Edits to a nanobody modelled against an ABM domain-containing protein

The target is an ABM domain-containing protein from a marine metagenome.

Target sequence: MSVMVTVEFPLQPGKRDEFIGLLREALKDTRAYDGNESVDTLVEHGDTSVLLIEKWQTAEHHKAYHQWRIDTGLGELIGPFVSGAPIVRYFDSNIA

Starting nanobody, numbered sequentially along the chain: EVQLVESGGGLVQAGGSLRLSCVASGITVETHSLAWYRQPPGNERDWVATIRGDTTKYADSVKGRFTVSRDNAKNTLYLQMNSLEPEDTATYYCWDFNDLIWGQGTLVTVSS

A model of the two together, with the target as the first chain:
């Protein structure tokens, strides 16, 4: 069954629009990556963080994708935009 | 257990130099994407530098003054800080992108 993954990027002040532009391009590759099912981008009120809500076939698919991003420069790319480390959480879908 | 332990912080006069260390255990610094962040008093954490393999990148505010490096034999990440200014005063943190963990921080105070 699919897994939901959240990725929260705490933002530096004033960086929302530039970071969203970066994500718009980067998420094309995310949506094409083996095992990705969807990505929605949310911006916290007050522009203090960006939250990605992602659906993946398995947690292992996302972990492989995350490693690929690290190997291709994620840390260098996002450093100027964030005020803290990205927060990654894995969830099982449930019926409520 | 993955741990990052920063050290080398202290009080230094403007124009001075200081080297920070981040000793890692449970990971290999050679194969990880590691970064230095800093948190000035009363402010958010701010990116300083990232190192991954032979690639380094610096915040504009520190470029030319700070150098990130590592010693693979000691499994240690370094931040050499030269030409320190009062605005460099902060708690400095080591960050591991691969394991999503922080060190505990080391305080640097630059007096005018």
């Amino acid at each position: 069954m699919s897994v939901m993954v959240t990725v929260e990027f705490p933002l530096q002040p004033g960086k929302r629009d530039e970071f969203i532009g970066l994500l718009r391009e980067a998420l094309k590759d995310t949506r094409a990556y083996d095992g990705n099912e969807s990505v929605d981008t949310l911006v916290e009120h007050g522009d203090t963080s960006v939250l990605l809500i992602e659906k993946w076939q398995t947690a292992e698919h996302h972990k492989a994708y995350h490693q690929w991003r690290i190997d291709t420069g994620l840390g260098e790319l996002i450093g100027p935009f964030v005020s803290g480390a990205p927060i990654v959480r894995y969830f099982d879908s449930n019926i409520a | 257990e993955v741990q990052l332990v920063e050290s080398g912080g202290g009080l230094v006069q403007a124009g001075g130099s200081l080297r920070l260390s981040c000793v890692a255990s449970g990971i290999t610094v050679e194969t990880h994407s590691l970064a230095w962040y800093r948190q000035p008093p009363g402010n958010e954490r701010d990116w300083v530098a990232t190192i991954r393999g032979d690639t380094t990148k610096y915040a504009d505010s520190v470029k030319g003054r700070f150098t990130v490096s590592r010693d693979n034999a000691k499994n240690t990440l370094y931040l050499q800080m030269n030409s320190l200014e009062p605005e460099d005063t902060a708690t400095y943190y080591c960050w591991d992108f691969n394991d999503l963990i922080w060190g505990q921080g080391t305080l640097v105070t630059v007096s005018s």

All structures and all changes in binding described here are computed, not measured.

In step 1, the F97W variant is built from the starting design, and it is predicted to be much the stronger binder. In CDR3, F97 touches only target G75, whereas W97 lies against I70, G75, I78 and P86 and forms a backbone hydrogen bond to H66. The larger indole ring probably covers this nonpolar patch more fully. Binder N98 gains backbone hydrogen bonds, while binder D46, R52 and K57 lose hydrogen bonds. The variant becomes the running best.

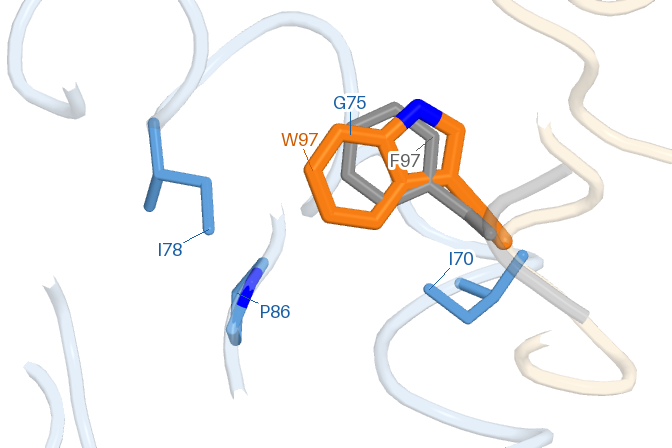
F97W with target I70, G75, I78 and P86, showing the old side chain in gray, the new one in orange and target residues in blue. The close-ups each come from a single predicted structure, whose polar contacts are dashed; the discussion ignores those that don't recur across predictions.

Under L100A, in step 2, predicted binding is worse. CDR3 residue L100 rests against target H66 and V88, and the shorter alanine makes no lasting contact. Binder Y37 also loses touch with target G84 and A85. These losses may together outweigh small gains elsewhere in this design, and the edit is dropped.

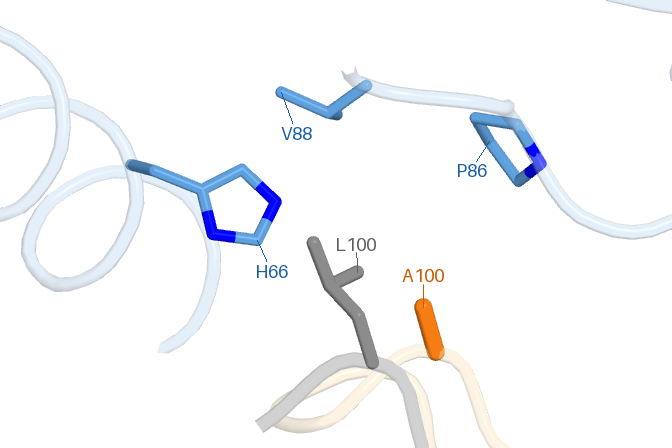
L100A with target H66, P86 and V88.

Step 3 combines T50D and W95L, which together strengthen the predicted association relative to the running best. In CDR2, D50 keeps the threonine's contacts with target G75 and E76, but brings a negative charge near that glutamate. In CDR3, L95 touches target A85 as the tryptophan did. Framework Y37 shifts from target G84 and A85 to a hydrogen bond with the G79 backbone, and binder E44 meets target P13. This step alone cannot apportion the gain, and both edits are carried forward.

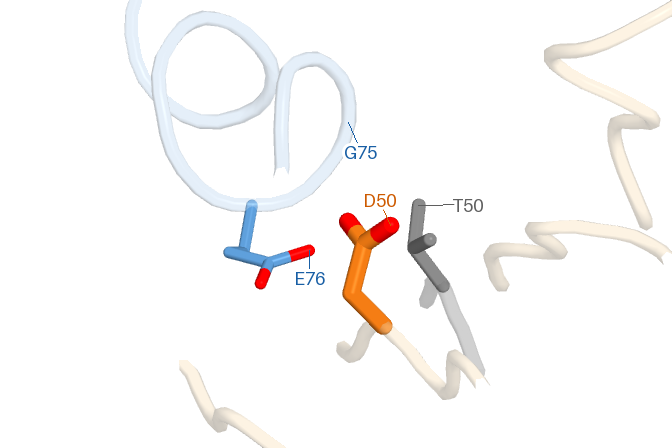
T50D with target G75 and E76.

The R52K variant of step 4 is predicted to be much the weaker binder. From CDR2, R52 hydrogen bonds to the backbone of target D71, touches G73 and forms a salt bridge with E76. Lysine keeps the backbone bond but loses the salt bridge. Its single amino group apparently cannot serve both partners as arginine's broad guanidinium group does. R52 stays.

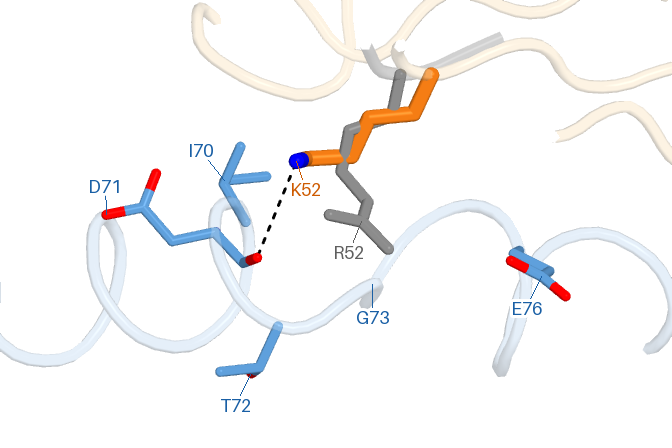
R52K with target I70, D71, T72, G73 and E76.

Under S33K, in step 5, computed binding is far worse. S33, in CDR1, only grazes target I70 and G75. The lysine variant cannot be placed reliably on the target, so its contacts are unknown. A long, charged side chain may not fit so close to the helical surface, and serine is retained.

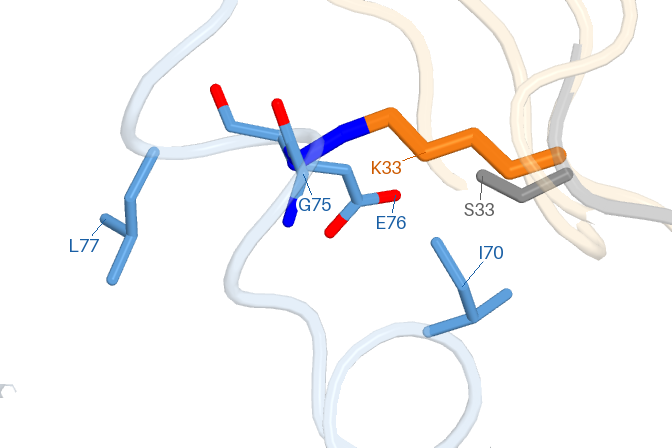
S33K with target I70, G75, E76 and L77.

In step 6, L95E greatly weakens the predicted association. Binder L95 sits against the methyl group of target A85, and with glutamate no dependable arrangement of the complex emerges. A carboxylate would probably give up water there without finding a polar partner. The edit is discarded.

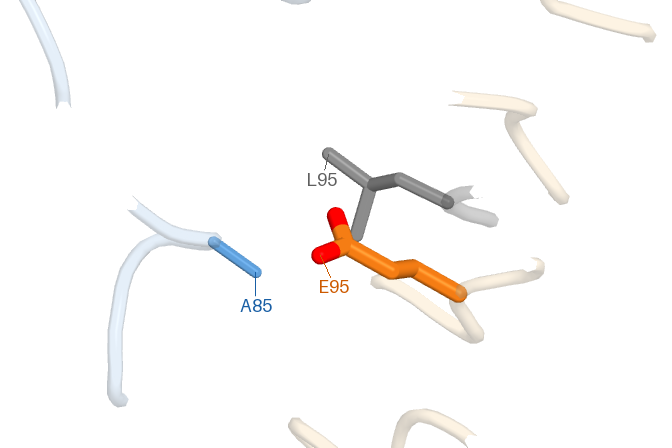
L95E with target A85.

Step 7 builds D50E from the running best, giving a weaker predicted binder. Like the aspartate, E50 touches target G75 and E76 and holds its charge near the latter. Binder K57, however, loses its hydrogen bond to the E76 backbone. The extra methylene may crowd this part of the interface, and D50 remains.

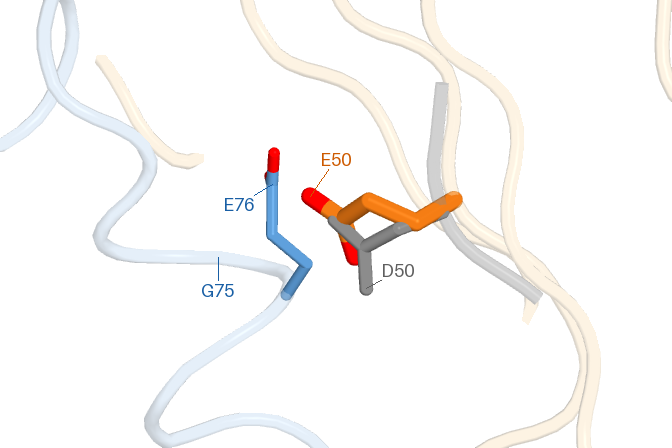
D50E with target G75 and E76.

Under L100F, in step 8, modelled binding is worse. Binder L100 now touches target H66, P86 and V88, and phenylalanine keeps these contacts while adding A85. The contacts do not explain the decline, but a wider footprint evidently need not help. The edit is not kept.

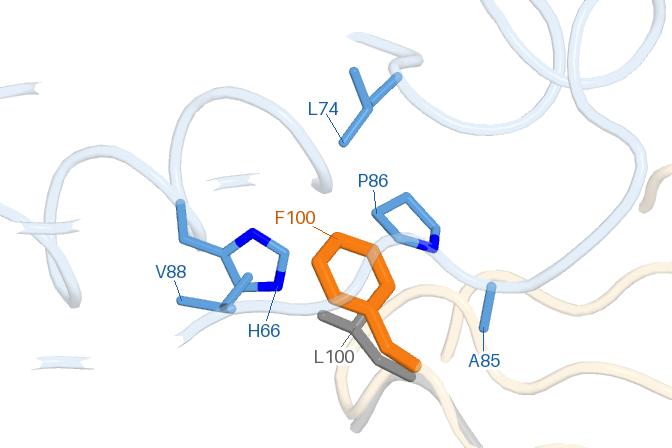
L100F with target H66, L74, A85, P86 and V88.

In step 9, W97N sharply weakens the predicted association. In the running best, W97 spreads across target G75, I78, G79, V82 and P86. With asparagine, the position of the nanobody on the target becomes uncertain. A small polar amide is unlikely to replace so much nonpolar surface, which agrees with the gain from enlarging this residue in step 1. W97 stays.

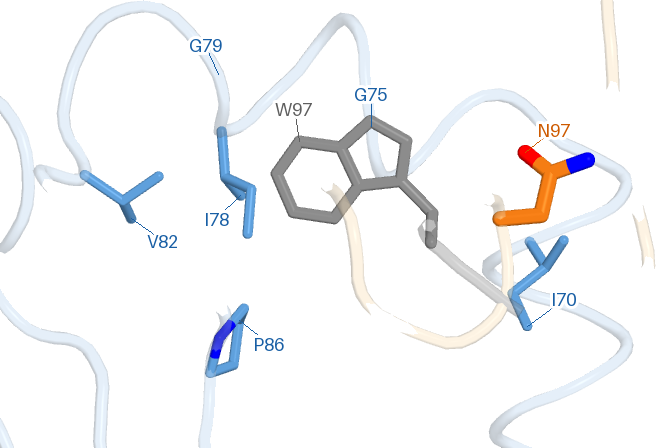
W97N with target I70, G75, I78, G79, V82 and P86.

The L95R variant of step 10 is expected to be much the weaker binder. Leucine's contact with target A85 gives way to a complex that cannot be modelled with confidence. Since glutamate does the same, the site seems to disfavor charge of either sign. Leucine is retained.

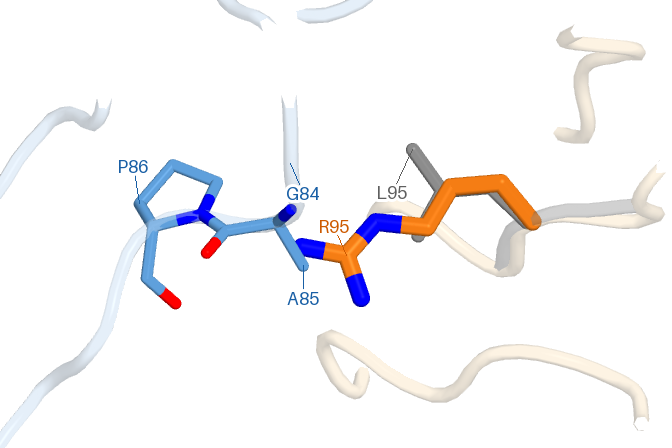
L95R, with the variant laid onto the earlier design's pose, beside target G84, A85 and P86.

Under R52Y, in step 11, predicted binding is far worse. Tyrosine still touches target G73, but offers E76 a neutral hydrogen bond in place of the salt bridge and loses the bond to the D71 backbone. Binder K57 trades its own backbone bond to E76 for a salt bridge, which does not appear to compensate. The running best is unchanged.

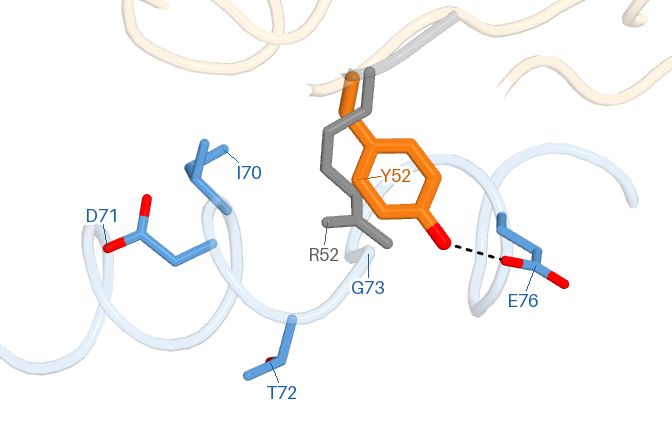
R52Y with target I70, D71, T72, G73 and E76.

In step 12, R52N weakens the predicted association. Asparagine hydrogen bonds to the backbone of target I70, replacing arginine's contacts with D71, G73 and E76. The missing salt bridge is again a plausible cost, though the contacts do not explain why the penalty is milder than with lysine or tyrosine. The edit is dropped.

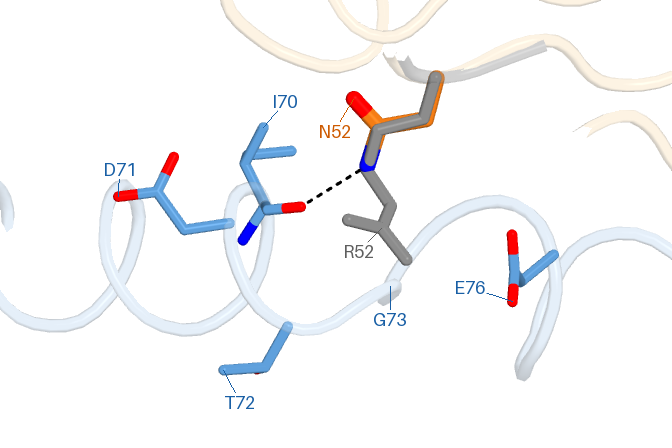
R52N with target I70, D71, T72, G73 and E76.

Step 13 builds the K57R variant, which is computed to be much the weaker binder. Both side chains at this CDR2 position lie against target E76 and hydrogen bond to its backbone. Nearby, binder D50 loses contact with target G75, and binder R52 with G73. The bulkier guanidinium may disturb its neighbors, but these small shifts hardly account for so large a drop. K57 stays.

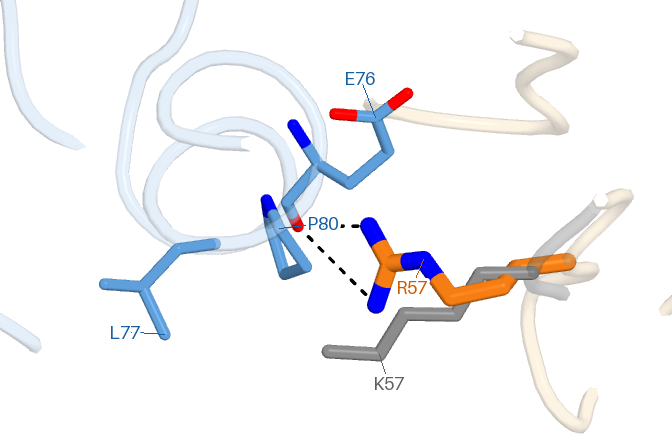
K57R with target E76, L77 and P80.

Step 14 returns to L100A, now in a design carrying D50 and L95, and predicted binding is better. Alanine gives up leucine's contacts with target H66, P86 and V88 and only brushes A85. Binder R52 gains contact with target T72, and W97 with A85, while Y37 and N98 each lose an interaction. The smaller residue may let the nanobody settle differently. The reversal from step 2 suggests that the effect depends on the surrounding binder residues. This variant becomes the running best.

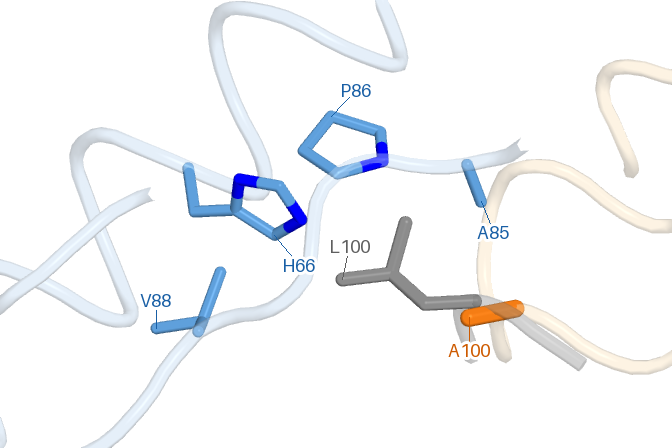
L100A with target H66, A85, P86 and V88.

In step 15, L95I weakens the predicted association. Isoleucine touches target A85 just as leucine does, and binder W102 gains a contact with target S83, so the contacts offer no explanation. Branching closer to the backbone may suit the site less well, even with size and hydrophobicity preserved. L95 remains.

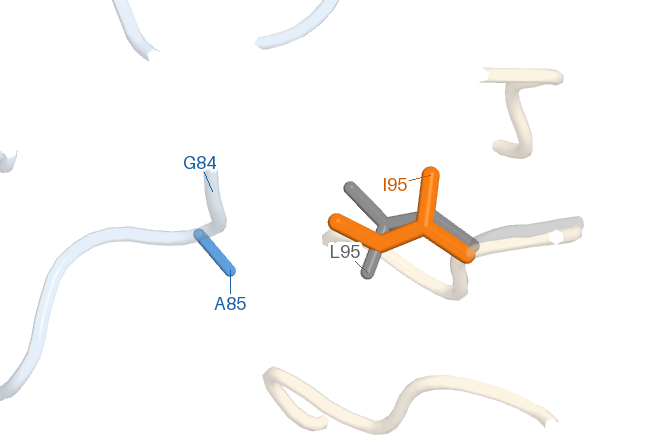
L95I with target G84 and A85.

Step 16 builds R52K from the current running best, and it is again predicted to be much the weaker binder. Lysine holds on to target D71 but loses T72, G73 and the salt bridge with E76. As in step 4, positive charge alone seems insufficient without arginine's reach and shape. The edit is discarded.

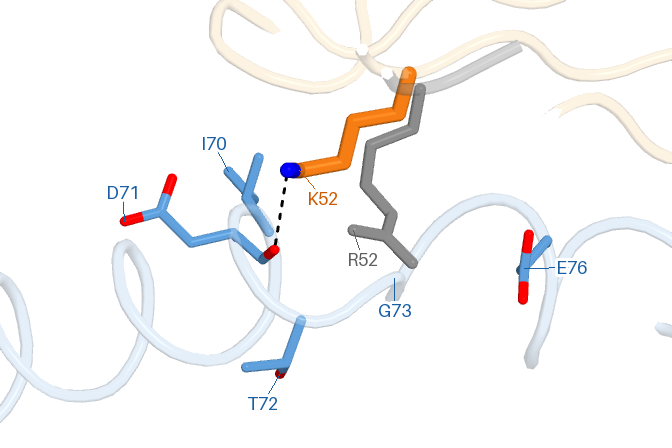
R52K with target I70, D71, T72, G73 and E76.

Under D50T, in step 17, predicted binding is essentially unaffected. The restored threonine still touches target G75 and E76, removes the pairing of like charges and adds a hydrogen bond to the G75 backbone. That these changes bring no clear benefit suggests that W95L supplied the gain in step 3, although the design has since acquired A100. D50 stays in the running best.

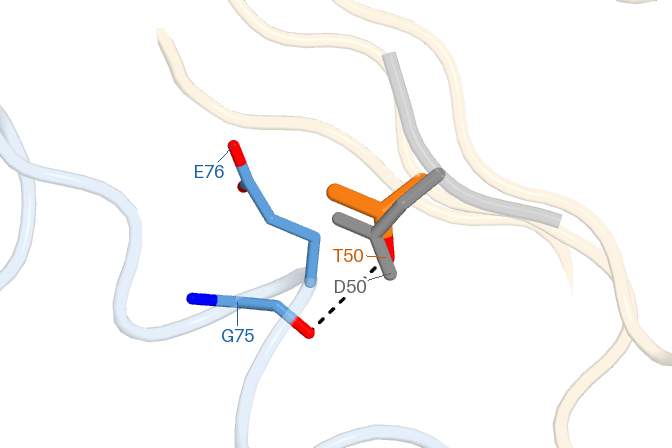
D50T with target G75 and E76.

In step 18, K57R, now combined with A100, again greatly weakens the predicted association. Arginine reproduces lysine's contact and backbone hydrogen bond with target E76, and binder W97 gains contact with target G84. The penalty therefore recurs without the losses seen in step 13, and the contacts leave it unexplained. Lysine is retained.

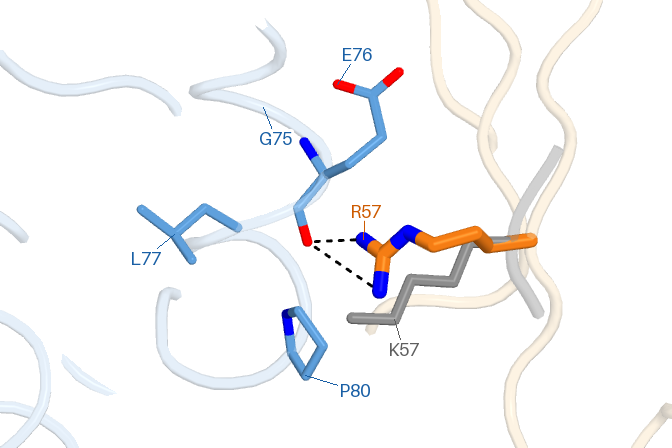
K57R with target G75, E76, L77 and P80.

The R52T variant of step 19 is predicted to be much the weaker binder. Threonine only skims target I70 and D71, making neither the backbone hydrogen bond nor the salt bridge with E76. It is probably too short to span these partners, and R52 stays.

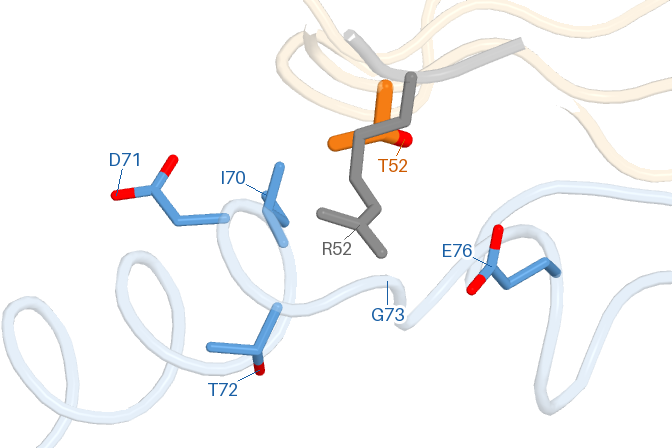
R52T with target I70, D71, T72, G73 and E76.

The best design overall is that of step 14, carrying T50D, W95L, F97W and L100A. Its interface is modelled with confidence, and it is predicted to bind far better than the starting design.

Final sequence: EVQLVESGGGLVQAGGSLRLSCVASGITVETHSLAWYRQPPGNERDWVADIRGDTTKYADSVKGRFTVSRDNAKNTLYLQMNSLEPEDTATYYCLDWNDAIWGQGTLVTVSS

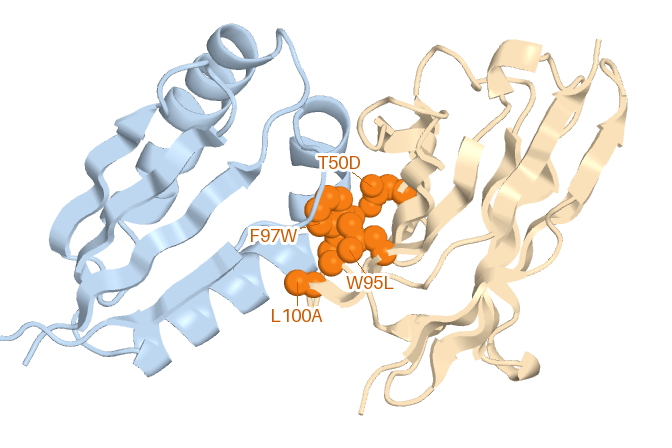
The whole final complex, with the target in pale blue, the binder in pale orange and side chains that differ from the start as orange spheres.

Against this target, the predictions favor a large aromatic side chain, tryptophan, at binder position 97, covering target G75, I78, G79, V82, A85 and P86. They favor arginine at binder position 52, linking the target D71 backbone to the E76 carboxylate, with lysine at 57 against E76 and leucine at 95 against A85. Binder position 50 accepts the short aspartate or threonine about equally, and alanine is preferred at 100 only in the design carrying D50 and L95. Framework residues Y37, E44, R45, W47 and W102 extend the modelled interface over target Q12, P13, G79, P80 and V82 to G84, with CDR3 N98 against target I70, although none was edited.

In the binder, the predictions argue against charge at 95, a small polar residue at 97, lysine at 33, phenylalanine at 100 and every replacement tried at 52. They also disfavor the seemingly conservative edits D50E, K57R and L95I, which suggests that side-chain shape matters here as well as charge and hydrophobicity.